The surface covered by the binder is a patchwork of strand, helix and loop, where acidic side chains mingle with arginines, histidines and hydrophobic groups. It belongs to a DUF4326 domain-containing protein from Brachybacterium, and the binder is an antibody Fv. All structures and binding effects described here are computed, and none is measured.

Target sequence: MSPKRIRQRRTKGWRKPEGAVSVTRATKRGNHYRIVPVGRGYAVKDHHDEDWGRYPTIREARARAVQLYRVDVTDIDQGDIPQIQQELAGKDLMCWCPLDQPCHADVLLELANGADS

Starting binder: VH: DVQLQESGPSLVKPSQTLSLTCSVTGDSLSDYSISWIRKFPGNRLEYMGYVYYSRRTFYNPSLKSRISITRDTSKNQYYLDLNSVTTEDTATYYCANRSLDYWGQGTLVTVSA VL: DIVLTQSPATLSVTPGNSVSLSCRASQSIDNILHWYQQKSHESPRLLIKFMSILESGIPSRFSGSGSGTDFTLSINSVETEDFGMYFCQQPNELMLTFGGGTKLEIK

The predicted pose of the binder on its target:
Amino acid sequence: MSPKRIRQRRTKGWRKPEGAVSVTRATKRGNHYRIVPVGRGYAVKDHHDEDWGRYPTIREARARAVQLYRVDVTDIDQGDIPQIQQELAGKDLMCWCPLDQPCHADVLLELANGADS
Amino acid sequence: DVQLQESGPSLVKPSQTLSLTCSVTGDSLSDYSISWIRKFPGNRLEYMGYVYYSRRTFYNPSLKSRISITRDTSKNQYYLDLNSVTTEDTATYYCANRSLDYWGQGTLVTVSA
Amino acid sequence: DIVLTQSPATLSVTPGNSVSLSCRASQSIDNILHWYQQKSHESPRLLIKFMSILESGIPSRFSGSGSGTDFTLSINSVETEDFGMYFCQQPNELMLTFGGGTKLEIK
């Protein structure tokens, strides 16, 4: 079975699948680009509150935040990629994002398990 | 408000290292990310790179063999070192925040024998 | 690298007339294009971000428009303080790039 993304939940009785790794914002591999509602749309902001995109839909804003995450991981000091592979290869990854929405966990799955990183 | 100011020598000889300082003042955070940009005679702008708050860096590939961008958070200072300069490195050098929202005043560096 | 090509290189205009400055990207960058003004002996000044969002304190005679690869900065009724260099800039990728600039000068 290919590793997959799992939606992490806070509901009573939900338990972390054995061997799955959380990659939420609070973790080492979290995405620090966050979505902020602005008027009738959304801004993509970094941890210094600097603005990296403005979009009418949350899907577009999420896609931009994931794009920025990919650039940070792949283009800033590529020494992180071998460590990502060592830590995450073969493991299911958990995040809060709905499974039908863009998520940085999909970038991590690609980099950890693909030869085409 | 955050303010940026470049400082360093205005004249550097060929083959030497150009060294500049960006001083950050105002409500400073130890986790700032600072970019360096230069403007050549003839008005061409070139992005040189940046240093992340985590000390990770990005460098323009054309400069990667010669450039170093570092920081001293205890002094709120960020440094640009460019090795083995030639007269083609004559430019006005700016520091700015990562997204280039606000810039220092710039400092002209002339490389001449 | 994303190449930004600005045209014209120089634009001469009589104050009171309107102008448009062009920036073309070598690939689609959605709306992630910024415009800067630089007057002699000054640092670049951000005018417009994300194609069309006017920065605080910038006169409303400035506006931006475009699509994925073709972008326009418009100045309605140019004033004498508007003369100088104009640069487009993209932060879509980690390697930030600038257009070659348009010099706006008095006719």
């Amino acid at each position: 079975m290919s590793p997959k993304r799992i939606r992490q939940r806070r509901t009573k009785g939900w338990r972390k699948p054995e061997g799955a790794v959380s990659v939420t914002r609070a973790t080492k591999r979290g995405n620090h680009y966050r979505i902020v509602p602005v008027g009738r749309g959304y801004a993509v902001k970094d941890h210094h509150d600097e603005d990296w995109g403005r979009y009418p839909t949350i899907r577009e804003a999420r896609a931009r935040a994931v794009q920025l995450y990919r650039v940070d991981v792949t283009d800033i000091d590529q020494g992180d990629i071998p460590q990502i592979q060592q830590e995450l290869a073969g493991k299911d990854l958990m995040c809060w994002c709905p499974l039908d929405q863009p998520c940085h966990a999909d970038v991590l799955l690609e980099l950890a398990n693909g030869a085409d990183s | 408000d955050v303010q940026l100011q470049e400082s360093g020598p205005s004249l550097v000889k060929p083959s030497q290292t150009l060294s500049l300082t960006c001083s950050v003042t105002g409500d400073s955070l130890s986790d700032y990310s600072i970019s360096w940009i230069r403007k050549f005679p003839g008005n061409r702008l070139e992005y040189m790179g940046y240093v992340y708050y985590s000390r990770r860096t990005f460098y323009n590939p054309s400069l990667k063999s010669r450039i170093s961008i570092t920081r001293d958070t205890s002094k709120n200072q960020y440094y640009l070192d460019l090795n083995s300069v030639t007269t083609e490195d004559t430019a006005t050098y700016y520091c700015a925040n990562r997204s280039l929202d606000y810039w220092g005043q710039g400092t002209l560096v002339t490389v001449s024998a | 690298d994303i190449v930004l090509t600005q045209s014209p290189a120089t634009l001469s205009v009589t104050p009171g007339n309107s102008v448009s400055l062009s920036c073309r990207a070598s690939q689609s960058i959605d709306n992630i294009l910024h415009w800067y003004q630089q007057k002699s002996h000054e640092s670049p000044r951000l005018l417009i971000k994300f194609m069309s969002i006017l920065e605080s304190g910038i006169p409303s005679r400035f506006s931006g428009s475009g699509s994925g690869t073709d972008f326009t900065l418009s100045i309605n009724s140019v004033e004498t303080e508007d003369f100088g260099m104009y640069f487009c800039q993209q932060p879509n990728e980690l390697m930030l790039t600038f257009g070659g600039g348009t010099k706006l000068e008095i006719k």

Heavy- and light-chain residues carry the prefixes H: and L:, and unprefixed residues belong to the target. Numbering is sequential along each chain. Each design is made from the running best, initially the starting binder, and compared with it.

Design 1 combines H:R98I, H:S99T and L:L94F. In CDR-H3, H:R98 forms a salt bridge with D72, hydrogen-bonds to Y33 and rests against W52, while H:S99 hydrogen-bonds to E50. L:L94, in CDR-L3, lies against V71, D75 and I76. With these mutations introduced, predicted affinity falls sharply. No reliable pose emerges. Isoleucine cannot replace the arginine's polar contacts, but the three effects cannot be separated.

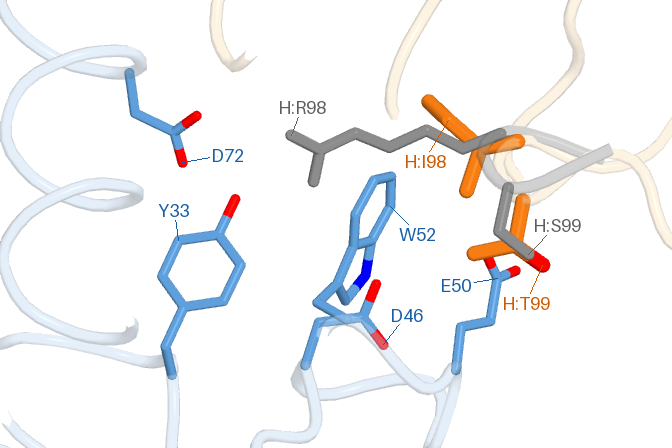
H:R98I and H:S99T overlaid on the earlier pose near E50, W52 and D72, with old side chains gray, new ones orange and target residues blue. Each close-up shows one of several predicted models, with close polar atoms joined by dashes; the text goes by what most predictions agree on, which may be fewer bonds.

Design 2 carries L:K49Y, at a framework lysine that pairs with D51 and lies near the like charge of R54. The variant's computed affinity decreases greatly. Its placement on the target is uncertain. The neutral ring may be too bulky here, or the lost charge may matter.

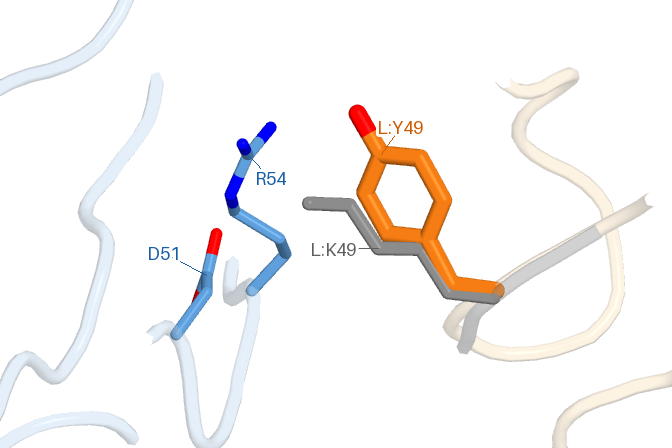
L:K49Y overlaid on the earlier pose beside D51 and R54.

Design 3 joins H:Y52F and H:T57S in CDR-H2 with L:K49H. H:Y52 hydrogen-bonds to D72, H:T57 grazes I76, and L:K49 pairs with D51. The predicted result for binding is a large loss relative to the running best. The pose is unresolved. Phenylalanine lacks the hydroxyl and histidine is short and mostly neutral, so two polar contacts may be forfeited together.

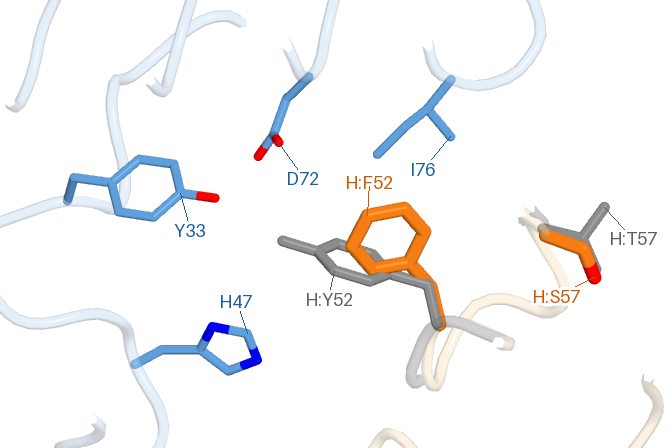
H:Y52F and H:T57S overlaid on the earlier pose near D72 and I76.

Design 4 contains H:Y50L, L:I32F and L:L94Y. H:Y50 of CDR-H2 leans on I76, L:I32 of CDR-L1 brushes Y55 and R64, and L:L94 meets V71, D75 and I76. By the calculation, this variant probably binds less strongly. Its contacts cannot be assigned, though two new aromatic rings could crowd the light-chain side of the interface.

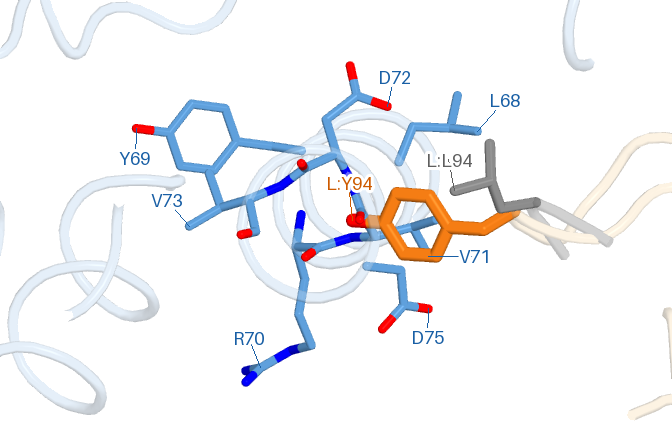
L:L94Y overlaid on the earlier pose near V71, D72 and D75.

Design 5 introduces H:Y32I, H:S99H and L:F50L. H:Y32 of CDR-H1 only skims H48, H:S99 fits against E50 and W52, and L:F50 of CDR-L2 covers D51 through R54. Together they push predicted binding far downward. No dependable structure results. Histidine may overfill the serine's space, and leucine may cover the strand less well than a flat ring.

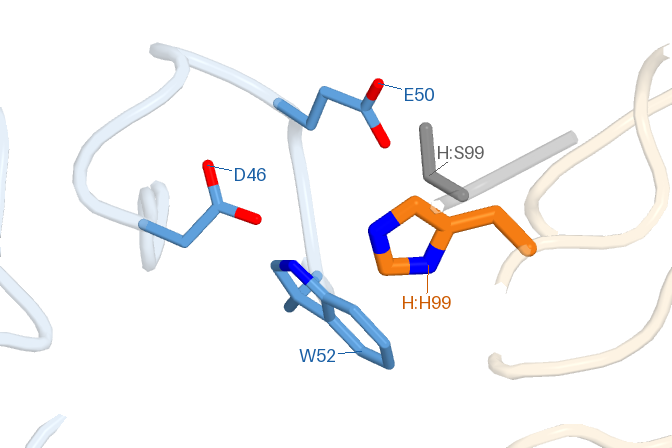
H:S99H with D46, E50 and W52.

Design 6 pairs H:R98M, at the arginine contacting Y33, W52 and D72, with L:N31S, at a CDR-L1 asparagine that hydrogen-bonds to the R54 backbone. Toward the target, it is predicted to be much the weaker binder. The model does not settle on a pose. Methionine offers length without charge, and serine may fall short of the strand.

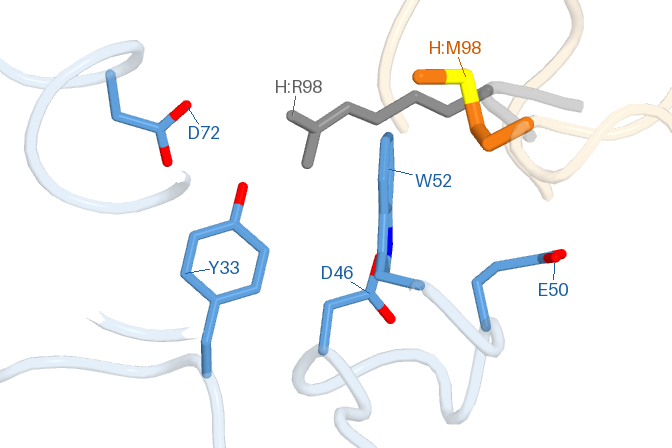
H:R98M with Y33, D46, W52 and D72.

Design 7 changes that arginine alone, through H:R98N, at the site of the D72 salt bridge. With this mutation introduced, modelled affinity falls steeply. Although the new contacts are undetermined, the result suggests that polarity is insufficient without arginine's reach and positive charge.

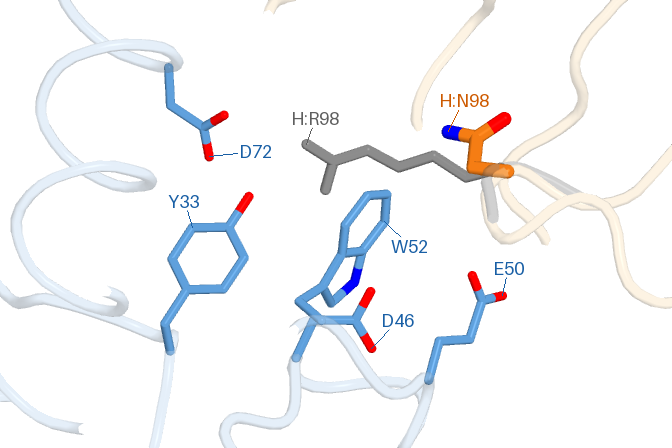
H:R98N overlaid on the earlier pose near Y33, W52 and D72.

Design 8 carries L:I53A, shortening a CDR-L2 side chain that lies against R54. The variant's predicted affinity decreases. No trustworthy pose is obtained, but a methyl group presumably covers less of the arginine's hydrocarbon stem.

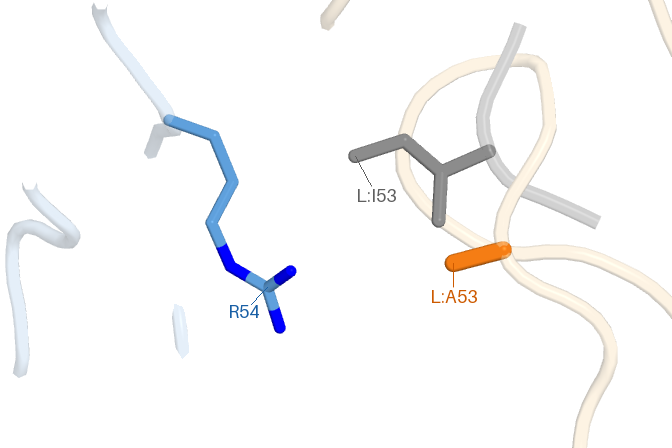
L:I53A beside R54.

Design 9 combines H:D31E, H:Y50F and L:F50M. H:D31 of CDR-H1 holds H48 through side-chain and backbone hydrogen bonds, H:Y50 touches I76, and L:F50 spans D51 through R54. The computed result is a large loss of binding relative to the running best. The arrangement of the complex is unclear. Even conservative changes could misplace a carboxylate or loosen packing, and none is singled out.

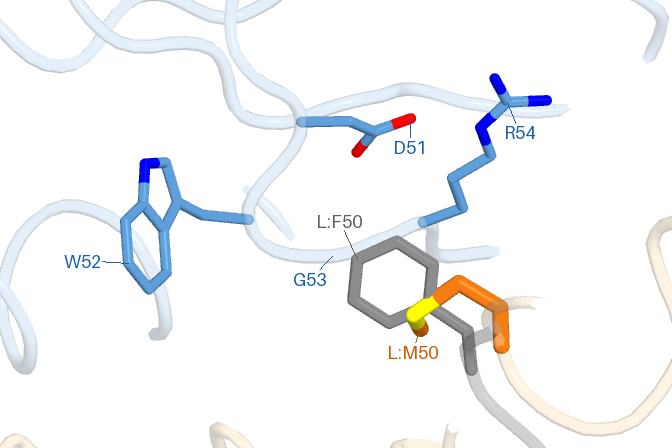
L:F50M with D51, W52, G53 and R54.

Design 10 contains H:R56P and L:P91V. H:R56 of CDR-H2 pairs with D80, lies along I76 and hydrogen-bonds to its backbone, while L:P91 of CDR-L3 makes a backbone hydrogen bond to R64. The variant is predicted to bind far less strongly. It cannot be placed with confidence. Proline removes the charge facing an acidic patch and may also distort CDR-H2.

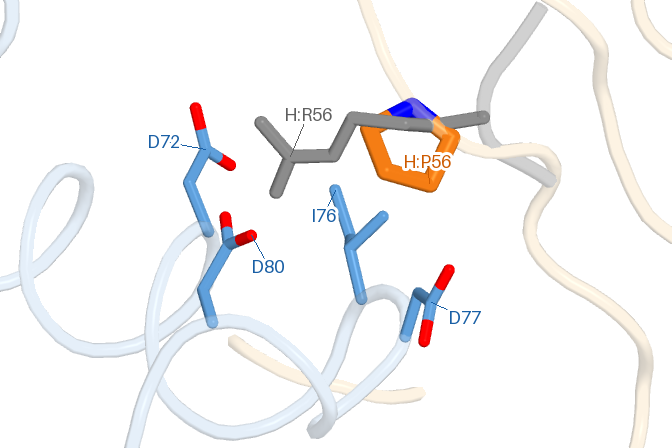
H:R56P overlaid on the earlier pose near I76, D77 and D80.

Design 11 makes the single mutation H:D31L, at the aspartate that hydrogen-bonds to H48. This pushes modelled binding sharply downward. The pose is indeterminate. Leucine is of similar size but has no side-chain hydrogen-bond acceptor, which suggests that H48 prefers a polar partner.

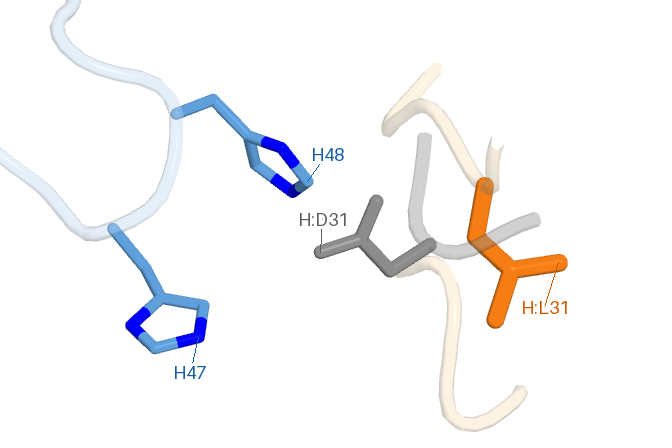
H:D31L with H47 and H48.

Design 12 alters CDR-H2 with H:Y50K, H:R56F and H:F58V. H:Y50 touches I76, H:R56 engages I76 and D80, and H:F58 has only slight contact with D75. It is predicted to be by far the weaker binder. No clear binding mode appears. The D80 salt bridge is again impossible, although the other two changes may contribute.

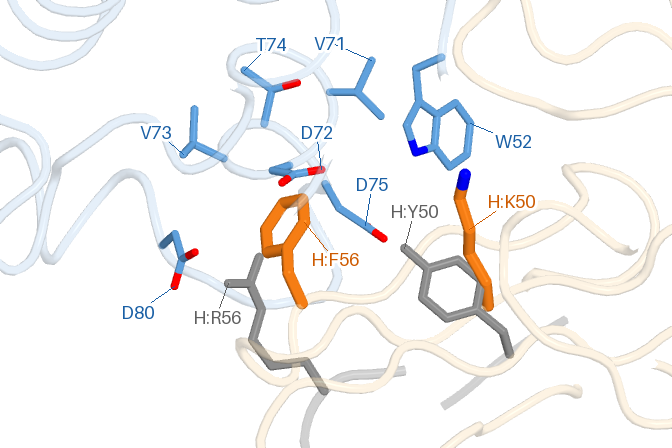
H:R56F and H:Y50K near D72, D75 and D80.

Design 13 rewrites CDR-L3 with L:P91I, L:N92L and L:E93G. L:P91 and L:N92 hydrogen-bond to R64 through their backbones, and L:E93 has no persistent contact. With these mutations introduced, predicted affinity rises, and the design becomes the running best. Both bonds to R64 survive. L:I91 adds packing against W52, L:L92 adds a backbone hydrogen bond to Q67, and L:G93 brushes Q67 and V71, while H:Y52 loses its bond to D72. The loop may fit the helix better or benefit from shedding a negative charge near an acidic surface, but the credit belongs to the set.

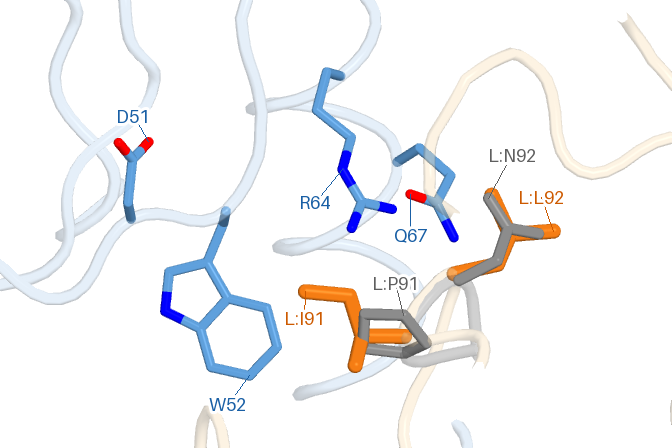
L:N92L and L:P91I with W52, R64 and Q67.

Design 14 carries L:I91T, replacing the isoleucine that touches W52 and bonds to R64 through its backbone. The variant's computed affinity increases, and it is carried forward. Threonine keeps both contacts. Elsewhere, H:Y53 gains packing on H48, H:T57 gains a backbone hydrogen bond to Q78, and L:K49 parts from both D51 and R54. A smaller side chain may let the Fv settle differently, but the local contacts do not explain the gain.

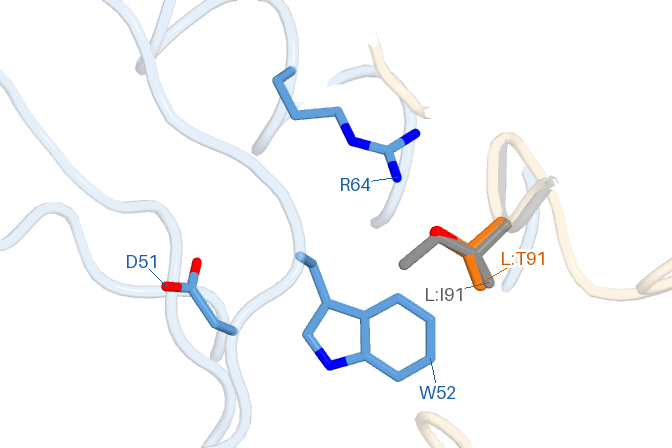
L:I91T with D51, W52 and R64.

Design 15 tests L:L94F alone, at a leucine that now rests on V71 and D75. The predicted result for binding is a large loss relative to the running best. Phenylalanine keeps V71 but meets D72 instead of D75. L:K49 returns to D51 and R54, and H:N97 of CDR-H3 loses its hydrogen bond to E50. The ring probably fits this helical patch poorly, consistent with the earlier designs bearing an aromatic residue here.

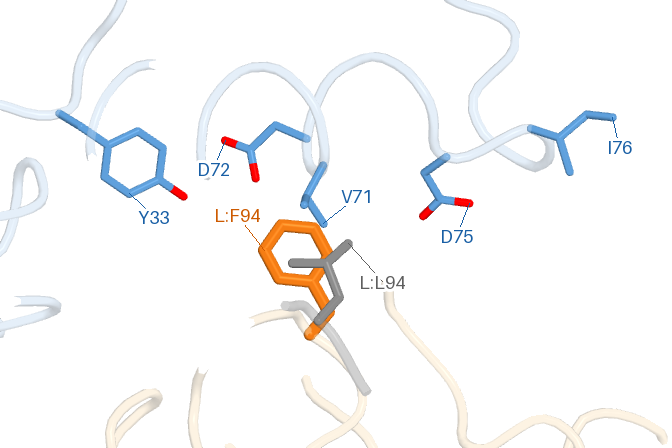
L:L94F with V71, D72, D75 and I76.

Design 16 pairs H:Y50I with L:I32L. In the running best, H:Y50 has no lasting target contact and L:I32 lies against R64. The variant is expected to bind more strongly and becomes the running best. H:I50 also stays clear of the target, and L:L32 keeps R64. H:Y52 now packs against I76, and H:R56 gains the I76 backbone bond and contact with D77. The H:T57 bond to Q78, a salt bridge from H:K64 to D77 and the L:T91 packing on W52 are lost. The benefit may be indirect, through reseating of CDR-H2, and neither mutation is isolated.

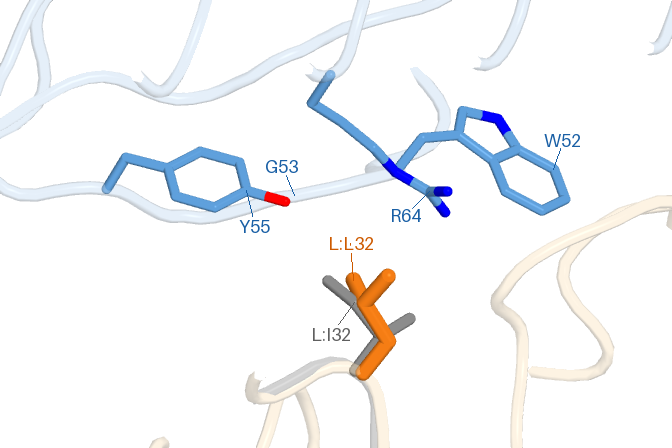
L:I32L with W52, Y55 and R64.

Design 17 introduces H:R98G, where the arginine now bridges both D46 and D72 besides contacting Y33 and W52. This pushes predicted binding far downward. Glycine makes only a backbone hydrogen bond to E50. H:R56 also loses its hold on D77 and the I76 backbone, although H:K64 pairs with D77 again. As with the other replacements at this position, the likely cause is the removal of a long cation from an acidic site.

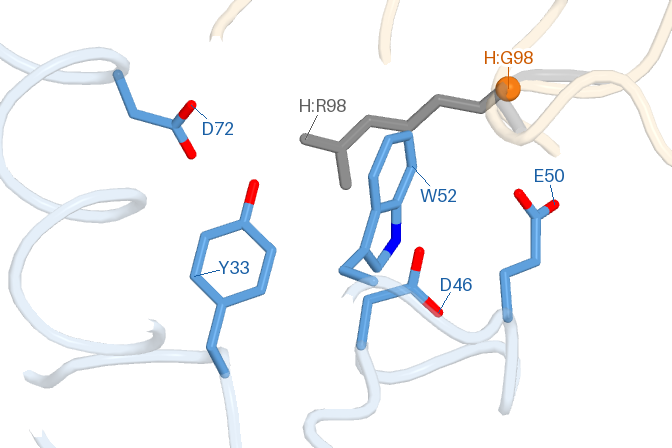
H:R98G with Y33, D46, E50, W52 and D72.

Design 18 carries H:F58I, at a phenylalanine that only grazes D75. It is predicted to be much the weaker binder. Isoleucine makes no stable contact and the pose shifts, with H:Y52 moving from I76 to W52 and H:R56 from I76 to D75. The ring may support the placement of CDR-H2, since its slight direct contact hardly accounts for the loss.

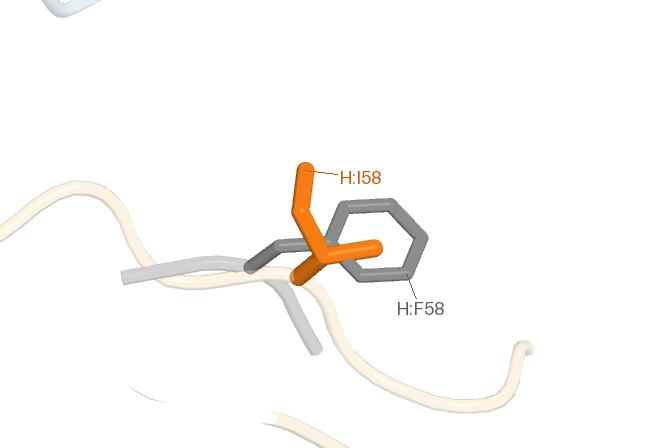
H:F58I, with the old binder laid onto the new pose.

The best overall is design 16, which carries H:Y50I, L:I32L, L:P91T, L:N92L and L:E93G. It is predicted to bind far better than the starting binder, and its interface is modelled with confidence.

Final binder: VH: DVQLQESGPSLVKPSQTLSLTCSVTGDSLSDYSISWIRKFPGNRLEYMGIVYYSRRTFYNPSLKSRISITRDTSKNQYYLDLNSVTTEDTATYYCANRSLDYWGQGTLVTVSA VL: DIVLTQSPATLSVTPGNSVSLSCRASQSIDNLLHWYQQKSHESPRLLIKFMSILESGIPSRFSGSGSGTDFTLSINSVETEDFGMYFCQQTLGLMLTFGGGTKLEIK

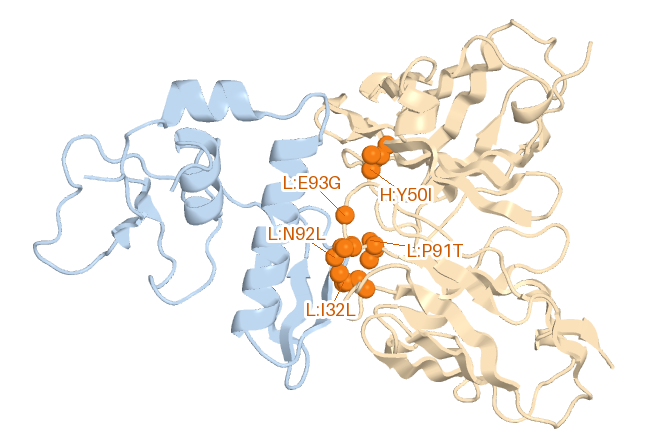
The final complex, with the target pale blue, the binder pale orange and side chains that differ from the start shown as orange spheres.

The predictions favor long cations and hydrogen-bonding groups against this target's acidic residues. Arginine at H:98, between D46 and D72, has the firmest support. Arginine at H:56 pairs with D77 and D80, although it is varied only in combinations. H:N97 and the small H:S99 hydrogen-bond to E50, H:T57 does so to D77, and aspartate is preferred to leucine at H:31, opposite H48. Lysine is preferred at L:49, even though its salt bridge to D51 comes and goes among the models.

Packing calls for the appropriate shape: isoleucine at L:53 against R54, leucine at L:94 against V71, D75 and I76, and apparently the ring of L:F50 over the strand. The predicted gains come from positions that act through their backbone or lie at the margin of the interface, with threonine, leucine and glycine at L:91 to L:93 preserving the bonds to R64, and with L:L32 and H:I50 as a pair. The predictions argue against neutralizing H:R98, placing rings at L:49 or L:94, trimming L:I53, and treating H:F58 as dispensable because it makes so little contact.